User: How can a nanobody grip a site that combines an exposed strand edge, a loop rich in proline and glycine, and charged helices? The target is an AAA+ ATPase domain-containing protein from core chlorophytes, possibly just one domain of it.

Target sequence: MAKRHIFVTGPPGVGKTTLCTAVAADLLRKGLCVTGFHTTEQRDSSGERTGFQVVTMDGKRGELARVKEAGAGPRVGKYLVNVPSFEALALPTLRKGQGLVVIDEVGKMELFSRGFFPAVRAVLDAPGAVVLGSVPVPRSGAAPLREVAEVTSRPDVEVVVVTRENRDRLVGELSDRLSGSLQALAPAQPTEQSA

Starting nanobody: QVQLQESGGGLVQAGGSLRVSCAASGRTSSIYYMAWFRQAPGKEREFLAAMDWDGNPVYGDSVRGRFTISRDYAKNSVDLQLDGLRPEDTAVYYCAALAESSSGTYLSLQNYWGQGTQVTVSS

Folding the sequences together gives this model.
């Protein structure tokens, strides 16, 4: 069974988002349809991380989470998660279900949205879609998130480990691989000749 | 490069218990975590539980409170204790390991699967 979806994993700061966006940019230059979203850090003028944003592949931005000492809503550590903002920005980018769909990240903050994982599952099942996403690396001393275990167990998903040593090589390799996967999904019928 | 062997399935009456076990061999040092799934006829494969290297578990919603995943270091196995069994728990139970791939030009992870063990719960 062909593995047409790729999820990258690796420690925080290793370059997973940079890799996903570089691959997406390459496929855009090749004229392929790209939707979905990625995340970025927000920092204050002193360089301290103050939160995270969602950035859609067509350039819209909004809050994913921010540092807040108190407040109602779900939290990851010191970060209060803005679930309505995430849903308004990210979920519409997953509905088309065709072309390259970037999902960075299937992670703890995003999974507070009850609509998110069903949308991820629908994209992974969509016959016209190829997903390039990211998942948290399994940590020593922690079990995986249930949703991550479900994604990584799929027969059509490959999980690629990003390291500082391989991240630059992976851009071209994943771009070629994902372009090939999209070409193999050409409309309606595969055109294979019998031997 | 990782091989998994399930055991411990069988027939049990409703309300009863079974313990299924999964032994890993081969490149076991490449394993990130092990998990249990099940699949009933005509249904999609369902996540049940997972265990990391330190023995911390996570559970699927349908089995929370009834099933317990554990590690047996003496047998080098990951076990799933099935308590309070009901007829709807009848399925093939599969062990999986997320581990480094033994092939390819770049580092990847894949699931290795056992052959499954049948659990049948009679009323």
């Amino acid at each position: 069974m062909a593995k047409r979806h790729i999820f990258v994993t690796g420690p925080p700061g290793v370059g997973k988002t940079t890799l996903c966006t570089a691959v997406a940019a390459d496929l855009l230059r090749k004229g392929l349809c790209v939707t979905g979203f990625h995340t970025t850090e927000q920092r204050d003028s002193s360089g301290e991380r103050t939160g995270f944003q969602v950035v859609t592949m067509d350039g819209k931005r909004g809050e994913l989470a921010r540092v807040k000492e108190a407040g109602a809503g779900p939290r990851v550590g010191k970060y209060l998660v803005n679930v309505p903002s995430f849903e308004a920005l990210a979920l519409p980018t997953l509905r088309k279900g065709q072309g390259l769909v970037v999902i960075d990240e299937v992670g703890k903050m995003e999974l507070f949205s009850r609509g998110f994982f069903p949308a991820v599952r629908a994209v992974l099942d969509a016959p016209g879609a190829v997903v390039l996403g990211s998942v948290p690396v399994p940590r020593s001393g922690a079990a995986p998130l249930r949703e991550v275990a479900e994604v990584t167990s799929r027969p059509d998903v490959e999980v690629v480990v990003v390291t500082r040593e391989n991240r630059d090589r992976l851009v071209g390799e994943l771009s070629d691989r994902l372009s090939g996967s999209l070409q193999a999904l050409a409309p309606a019928q595969p055109t294979e000749q019998s031997a | 490069q990782v091989q998994l062997q399930e055991s411990g399935g069988g027939l049990v009456q409703a309300g009863g218990s079974l313990r299924v076990s999964c032994a890993a061999s081969g490149r076991t040092s490449s394993i990130y975590y092990m998990a249990w799934f099940r699949q009933a006829p005509g249904k999609e494969r369902e996540f049940l539980a997972a265990m990391d290297w330190d023995g911390n578990p996570v559970y699927g919603d349908s089995v929370r409170g009834r099933f317990t995943i554990s590690r047996d270091y003496a047998k080098n196995s990951v076990d799933l204790q099935l308590d309070g069994l009901r007829p709807e728990d009848t399925a093939v139970y599969y062990c999986a390991a997320l581990a480094e791939s033994s092939s390819g030009t770049y580092l990847s992870l894949q699931n290795y699967w056992g052959q499954g063990t049948q659990v049948t719960v009679s009323s």

Expert: It must pair with backbone, cover small nonpolar side chains and accommodate charges. Initially, CDR3 follows the target's E158 to V161 strand, CDR1 and CDR2 meet its P138 to P144 loop, and the framework rests against the helix bearing R146 and S153. Numbering is sequential along each chain, not by an antibody scheme. Everything said about binding comes from predicted structures, and nothing is measured. Each round makes replacements in the reference, the best binder so far, and is compared with it.

User: Are N56H in CDR2 and L109F in CDR3 expected to increase affinity?

Expert: No; a large decrease is expected. In the reference, N56 hydrogen-bonds to the backbone of target G141, while L109 pairs backbone with target V159 and touches V159 and V161. The variant has no reliable placement. Either ring might crowd its site, but their effects cannot be separated.

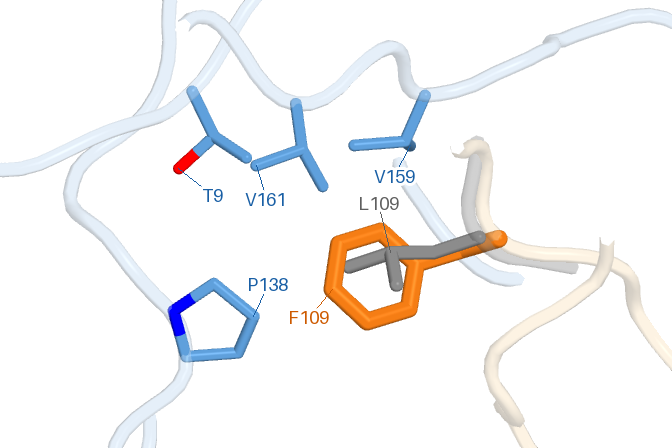
L109F near target T9, P138, V159 and V161, with the old side chain gray, the new one orange and target residues blue. Only one of the repeated predictions is pictured each time, with dashes for its possible hydrogen bonds; the text goes by what most predictions agree on, which may be fewer bonds.

User: How would you describe the impact of D52L, in CDR2?

Expert: Negative, most likely. D52 lies against target G141 to A143 and hydrogen-bonds to the backbone of A142 and A143. Leucine touches target L145 instead, and although new contacts form elsewhere, binder A50 and N56 lose their hold on the loop. Exposed backbone here probably suits a small polar partner.

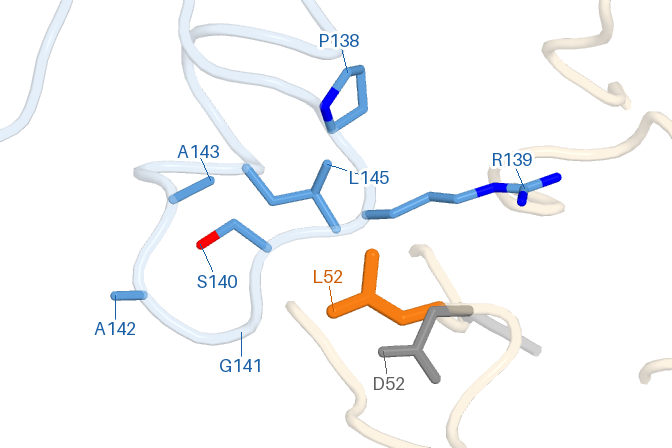
D52L beside the target loop from P138 to L145.

User: After L98I and L107V, both in CDR3, is binding more or less avid?

Expert: Far less avid, the prediction suggests. L98 only grazes target T152, whereas L107 pairs backbone with target V161 and rests on its side chain. No dependable pose remains. Both replacements branch close to the backbone and might disturb CDR3's shape, though neither is tested alone.

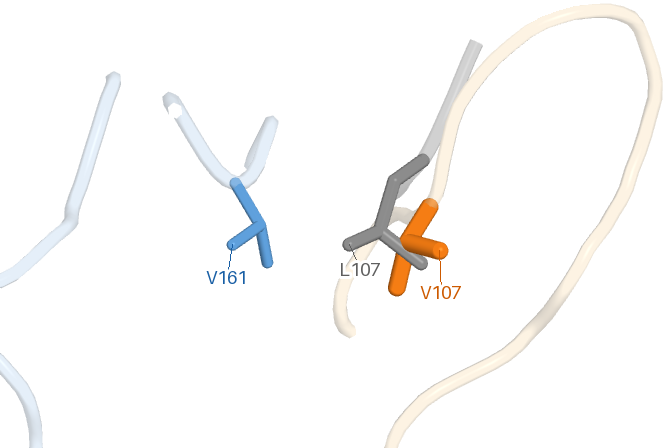
L107V beside target V161.

User: Do S101T and S108L, in CDR3, leave binding unchanged?

Expert: No, predicted binding goes up, and this becomes the reference. Position 101 has no lasting target contact either way. S108 touches target E158, while leucine also reaches V160, plausibly burying more nonpolar surface. Binder Y106 gives up V160 and its hydrogen bond to R177, but L109 gains target T9 and P138, and the backbone of T105 bonds to target R169. The credit belongs to the pair.

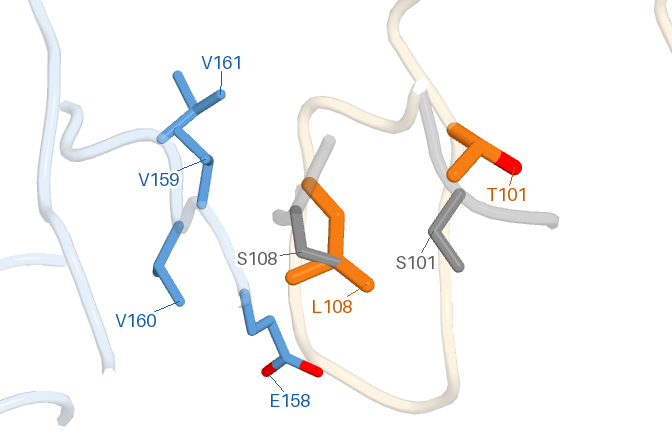
S108L and S101T, with the target strand from E158 to V161.

User: Does D54L in CDR2 with L108P represent an improvement?

Expert: No, a large predicted regression, without a credible pose. In this reference D54 just brushes target G141, and L108 covers target E158 and V160. Proline restricts the backbone between two strand-pairing residues, a plausible cause, although leucine at 54 may also suit the polar loop poorly.

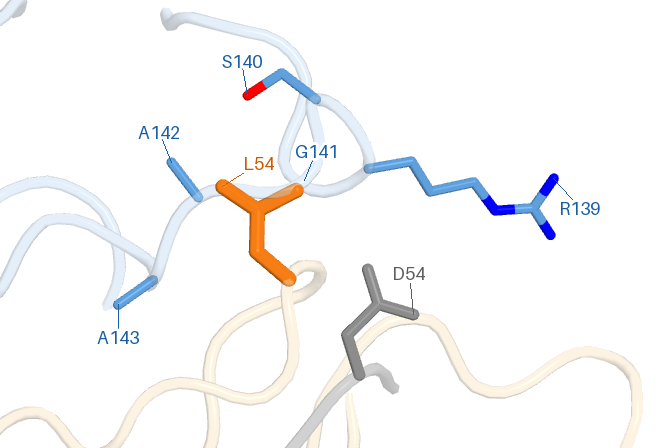
D54L near target R139 to A143, with the variant laid onto the earlier design's pose.

User: Is L108N alone expected to increase affinity?

Expert: No; a steep decrease is expected. Leucine's contacts with target E158 and V160 give way to an uncertain placement of the binder. Asparagine is similar in size but polar, so this single replacement suggests that nonpolar character matters at 108.

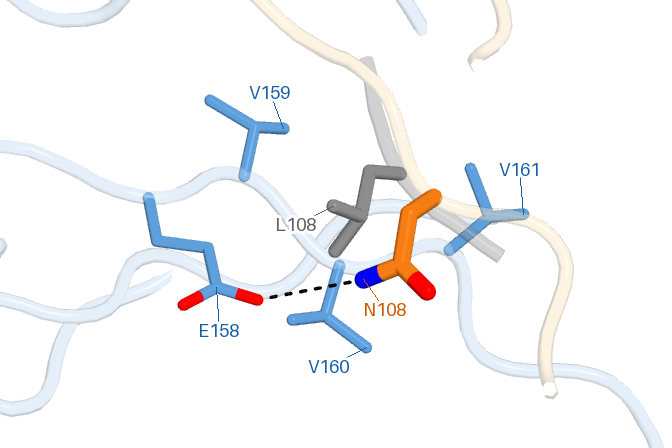
L108N beside target E158 to V161.

User: What is the impact of D52V with L109E?

Expert: Strongly negative, most likely. D52 now only skims target G141 to P144, while L109 nestles among target T9, P138, V159 and V161. The variant finds no convincing pose. Burying a charge in that largely nonpolar site should be costly, but valine also removes the polar group at 52.

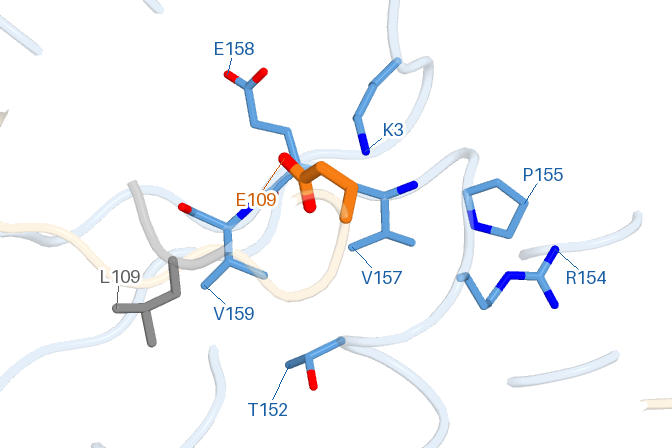
L109E laid onto the earlier design's pose, with target K3, T152, R154, P155 and V157 to V159.

User: After L98H, does the nanobody bind more or less avidly?

Expert: Much less avidly, judging by the prediction, which yields no trustworthy pose. L98 makes only glancing contact with target P138 and T152, too little to explain this. It may instead support CDR3 in a way that a polar ring cannot.

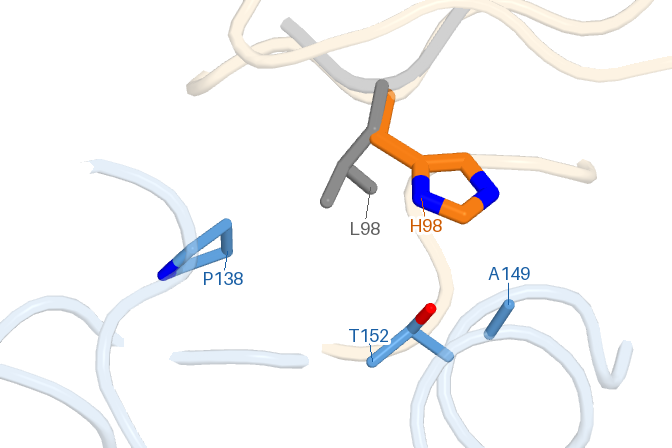
L98H near target P138, A149 and T152, superimposed on the earlier design's pose.

User: Does P57T, in CDR2, leave binding unchanged?

Expert: No, computed binding rises, and the reference now carries T57. Both proline and threonine scarcely reach target A143, so direct contact does not explain it. Binder N56 gains target A142, and framework F47 gains target E150. Releasing proline's backbone constraint may let CDR2 settle better.

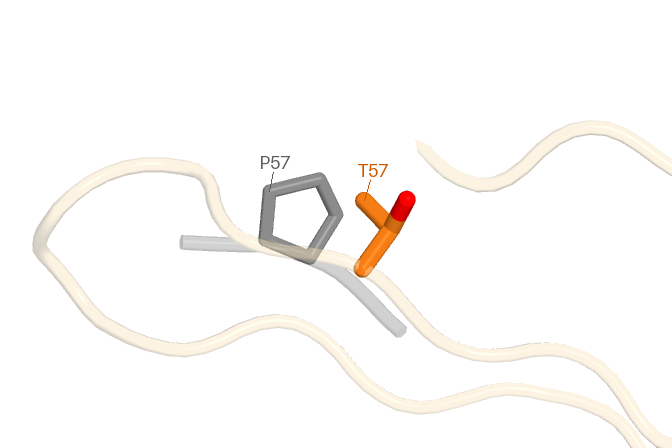
P57T, with no target residue close enough to be drawn.

User: Is Y32F in CDR1 with A50V in CDR2 an improvement?

Expert: No, a predicted regression. Position 32 still rests on target P138, and position 50 on P144. Binder D52 gains P144, while N56 loses A142. Valine's bulk may nudge CDR2, or the tyrosine hydroxyl may matter, but these small shifts do not settle it.

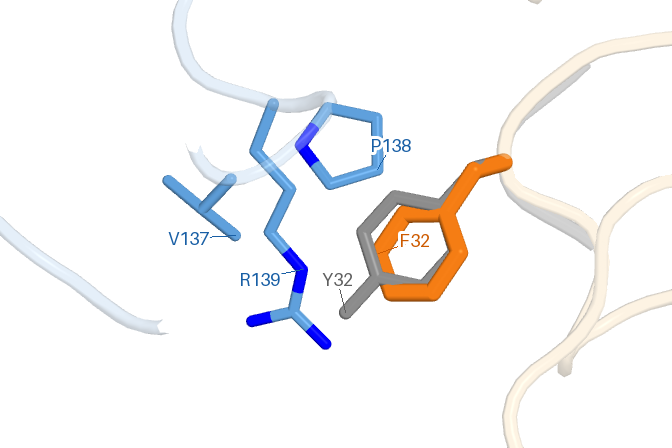
Y32F beside target V137, P138 and R139.

User: Are T105G and N111W, in CDR3, expected to increase affinity?

Expert: Yes, an increase is expected, and both enter the reference. Glycine keeps threonine's backbone hydrogen bond to target R169. N111 bonds to the backbone of target T152, whereas tryptophan spreads over A149, T152 and S153 and still bonds to T152. Binder F47 loses E150. A broad ring suits a helix face of small side chains, though glycine's flexibility may contribute too.

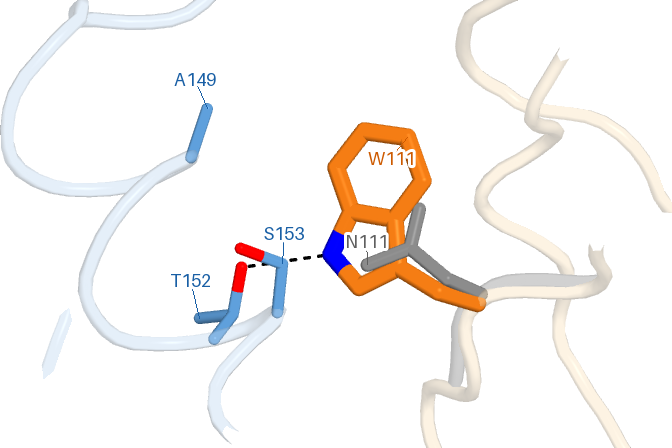
N111W against target A149, T152 and S153.

User: How would you describe the impact of Y33F in CDR1 with L108S?

Expert: Very negative, most likely. Phenylalanine keeps tyrosine's contacts with target P138 and P144 and adds A149. Serine, however, hardly touches the strand where leucine covers E158 and V160. Binder Y106 shifts from R177 toward those two residues, and D54 loses a hydrogen bond to target S140. Lost nonpolar cover fits the L108N result, though Y33F may share the cost.

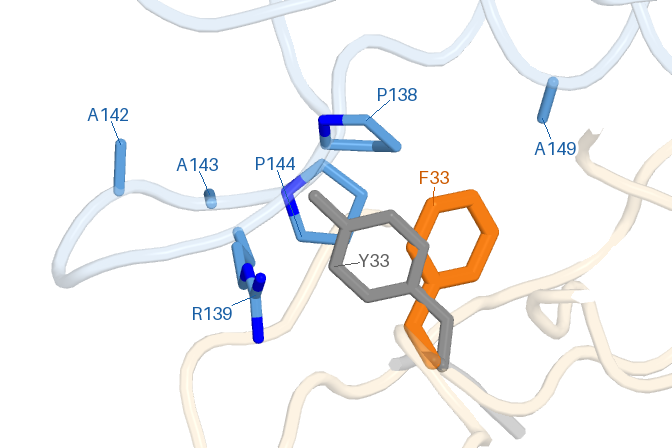
Y33F near target P138, R139, A142 to P144 and A149.

User: After N56S and T57G, is binding more or less avid?

Expert: Less avid, as modelled. N56 rests on target A142 and A143, which the shorter serine only brushes, and position 57 stays marginal. Binder D52 gains contact with G141 and A142, but D54 loses its bond to the G141 backbone. Two smaller residues may leave CDR2 too loose.

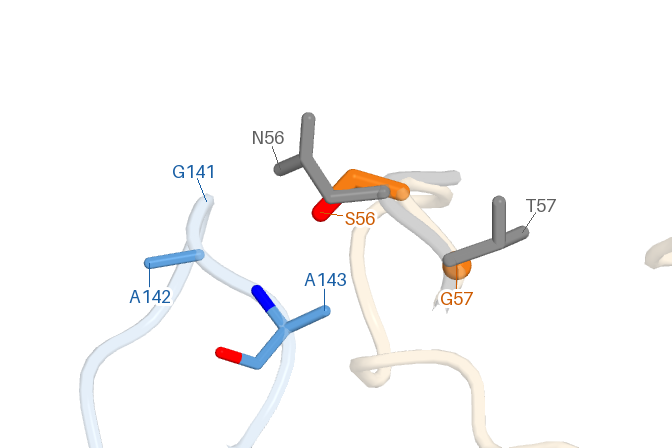
N56S and T57G near target G141, A142 and A143.

User: Do Y33L and L108F leave binding unchanged?

Expert: Yes, about unchanged in the prediction, so the reference stays. L33 keeps target P144 but loses P138, and F108 keeps V160 but loses E158. Binder D54 loses both loop hydrogen bonds, while V58 gains target R146 and W111 bonds to the T152 backbone. Both positions remain bulky and nonpolar, which may suffice, although opposing effects could be cancelling.

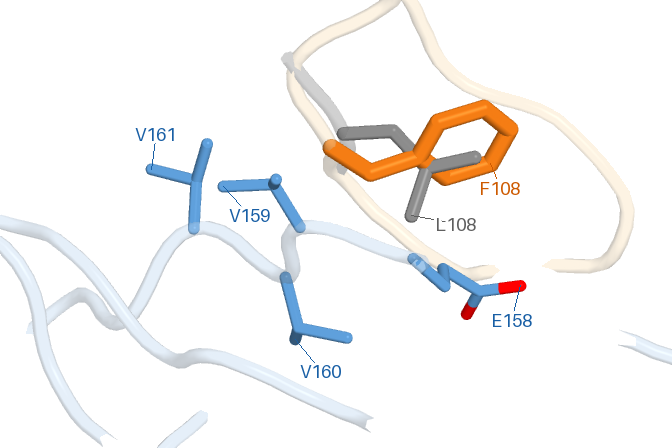
L108F beside target E158 to V161.

User: Does A50V with L108S represent an improvement?

Expert: No, a regression is predicted. V50 touches target P144 as alanine does, but serine replaces leucine's hold on E158 and V160 with faint strand contacts. Binder Y106 moves onto V160, apparently without compensating, and D54 loses its S140 bond. Both replacements have appeared in other pairs predicted to bind worse, so either could be responsible.

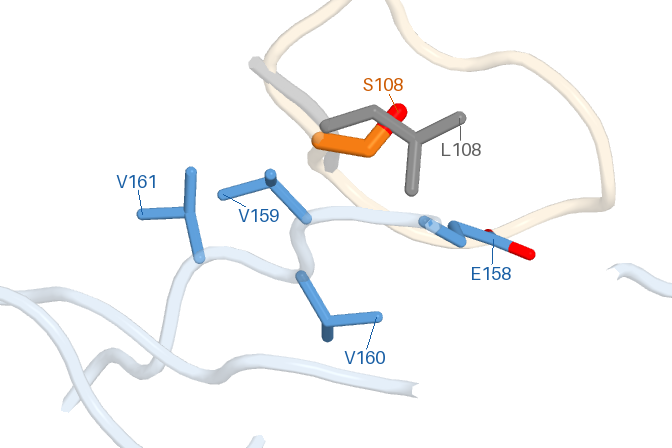
L108S alongside target E158 to V161.

User: Is Y33H expected to increase affinity?

Expert: No; a decrease is expected. Histidine retains tyrosine's contacts with target P138 and P144 and adds a hydrogen bond to the P138 backbone, while binder D54 loses its bond to S140. The two prolines probably favor a less polar partner, and an extra hydrogen bond need not repay the cost of shedding water.

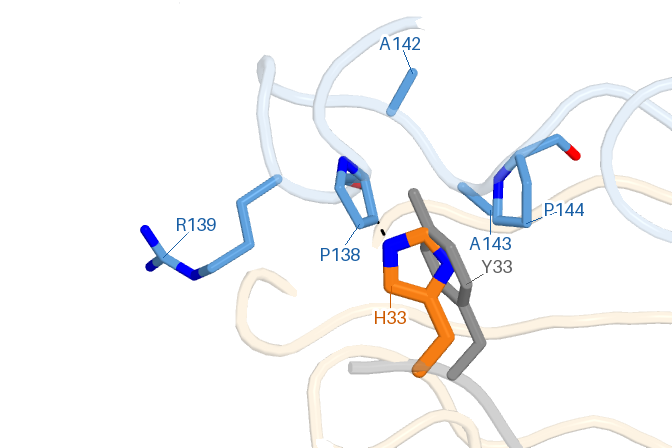
Y33H near target P138, R139 and A142 to P144.

User: What is the impact of G105T with W111Y?

Expert: Negative, most likely. Position 105 keeps its backbone bond to target R169. Tyrosine still bonds to T152 and touches S153, but misses A149, which tryptophan covers. Binder Y106 also loses target R177. The smaller ring is a plausible cause, but since 105 and 111 again change together, their shares are unknown.

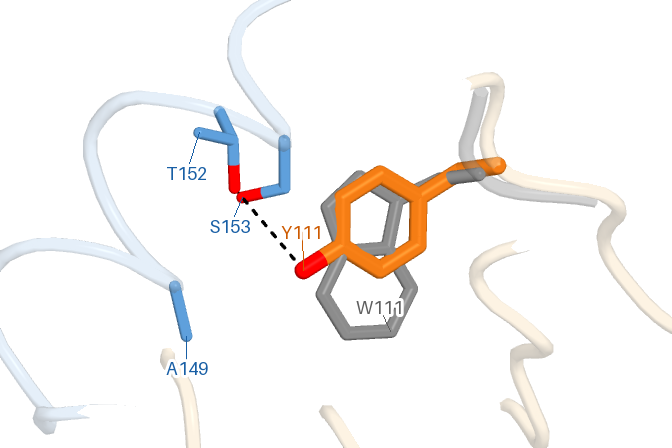
W111Y against target A149, T152 and S153.

User: After L107I and L108D, is binding more or less avid?

Expert: Far less avid, by the prediction. Isoleucine preserves leucine's backbone pairing and contact with target V161. Aspartate gives up the cover over E158 and V160 and puts a negative charge beside E158. Binder R64 also approaches the like-charged target R146, and Y106 trades R177 for a bond to E173. Repulsion and lost nonpolar contact are reasonable suspects, though L107I is not tested alone.

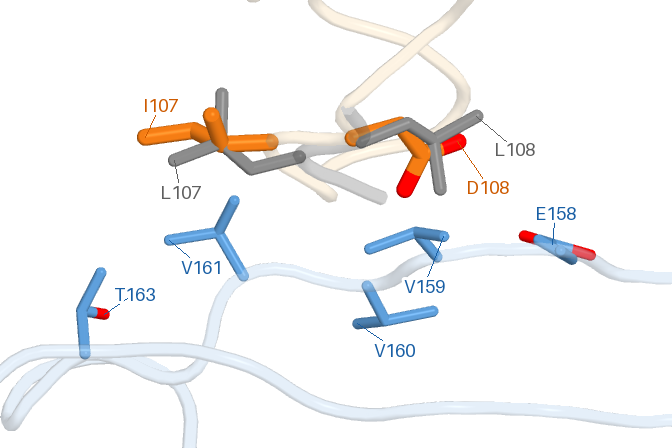
L107I and L108D beside target E158 to V161 and T163.

User: Which design comes out best overall?

Expert: The one carrying P57T, S101T, T105G, S108L and N111W. It is predicted to bind far better than the start, with a confidently modelled interface.

Final nanobody: QVQLQESGGGLVQAGGSLRVSCAASGRTSSIYYMAWFRQAPGKEREFLAAMDWDGNTVYGDSVRGRFTISRDYAKNSVDLQLDGLRPEDTAVYYCAALAETSSGGYLLLQWYWGQGTQVTVSS

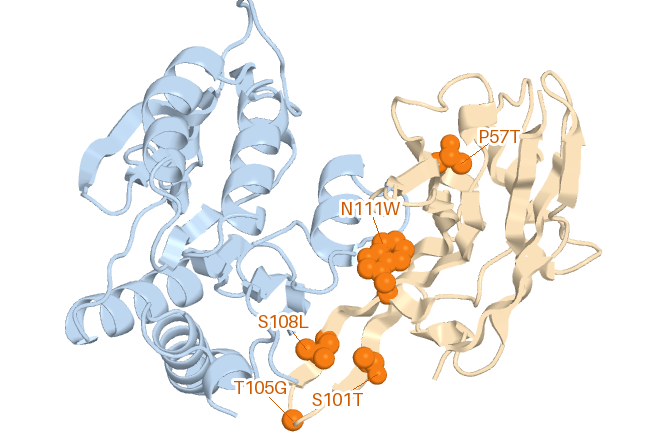
The whole final complex, with the target pale blue, the binder pale orange and side chains that differ from the start as orange spheres.

User: What does this target want from a binder?

Expert: The predictions favor a CDR3 that pairs backbone with the target strand, L107 with V161 and L109 with V159, and covers it with nonpolar side chains. Position 108 suits leucine over V160, and perhaps phenylalanine. Binder Y106 lies on target L170, E173 and R177, beside G105's backbone bond to R169.

On the helix from R146 to S153, the favored design places a broad ring, W111, supported by framework F37, F47 and W113, with D61 forming a salt bridge to R146. On the loop, it sets Y32, Y33, A50 and V58 against the prolines, and polar D54 and N56 along S140 to A143. Threonine is preferred to proline at 57.

The predictions argue against polar residues at 108, leucine at 52 and histidine at 33 or 98. On the weaker evidence of paired replacements, they also discourage proline or negative charge at 108, glutamate or phenylalanine at 109, and valine at 50.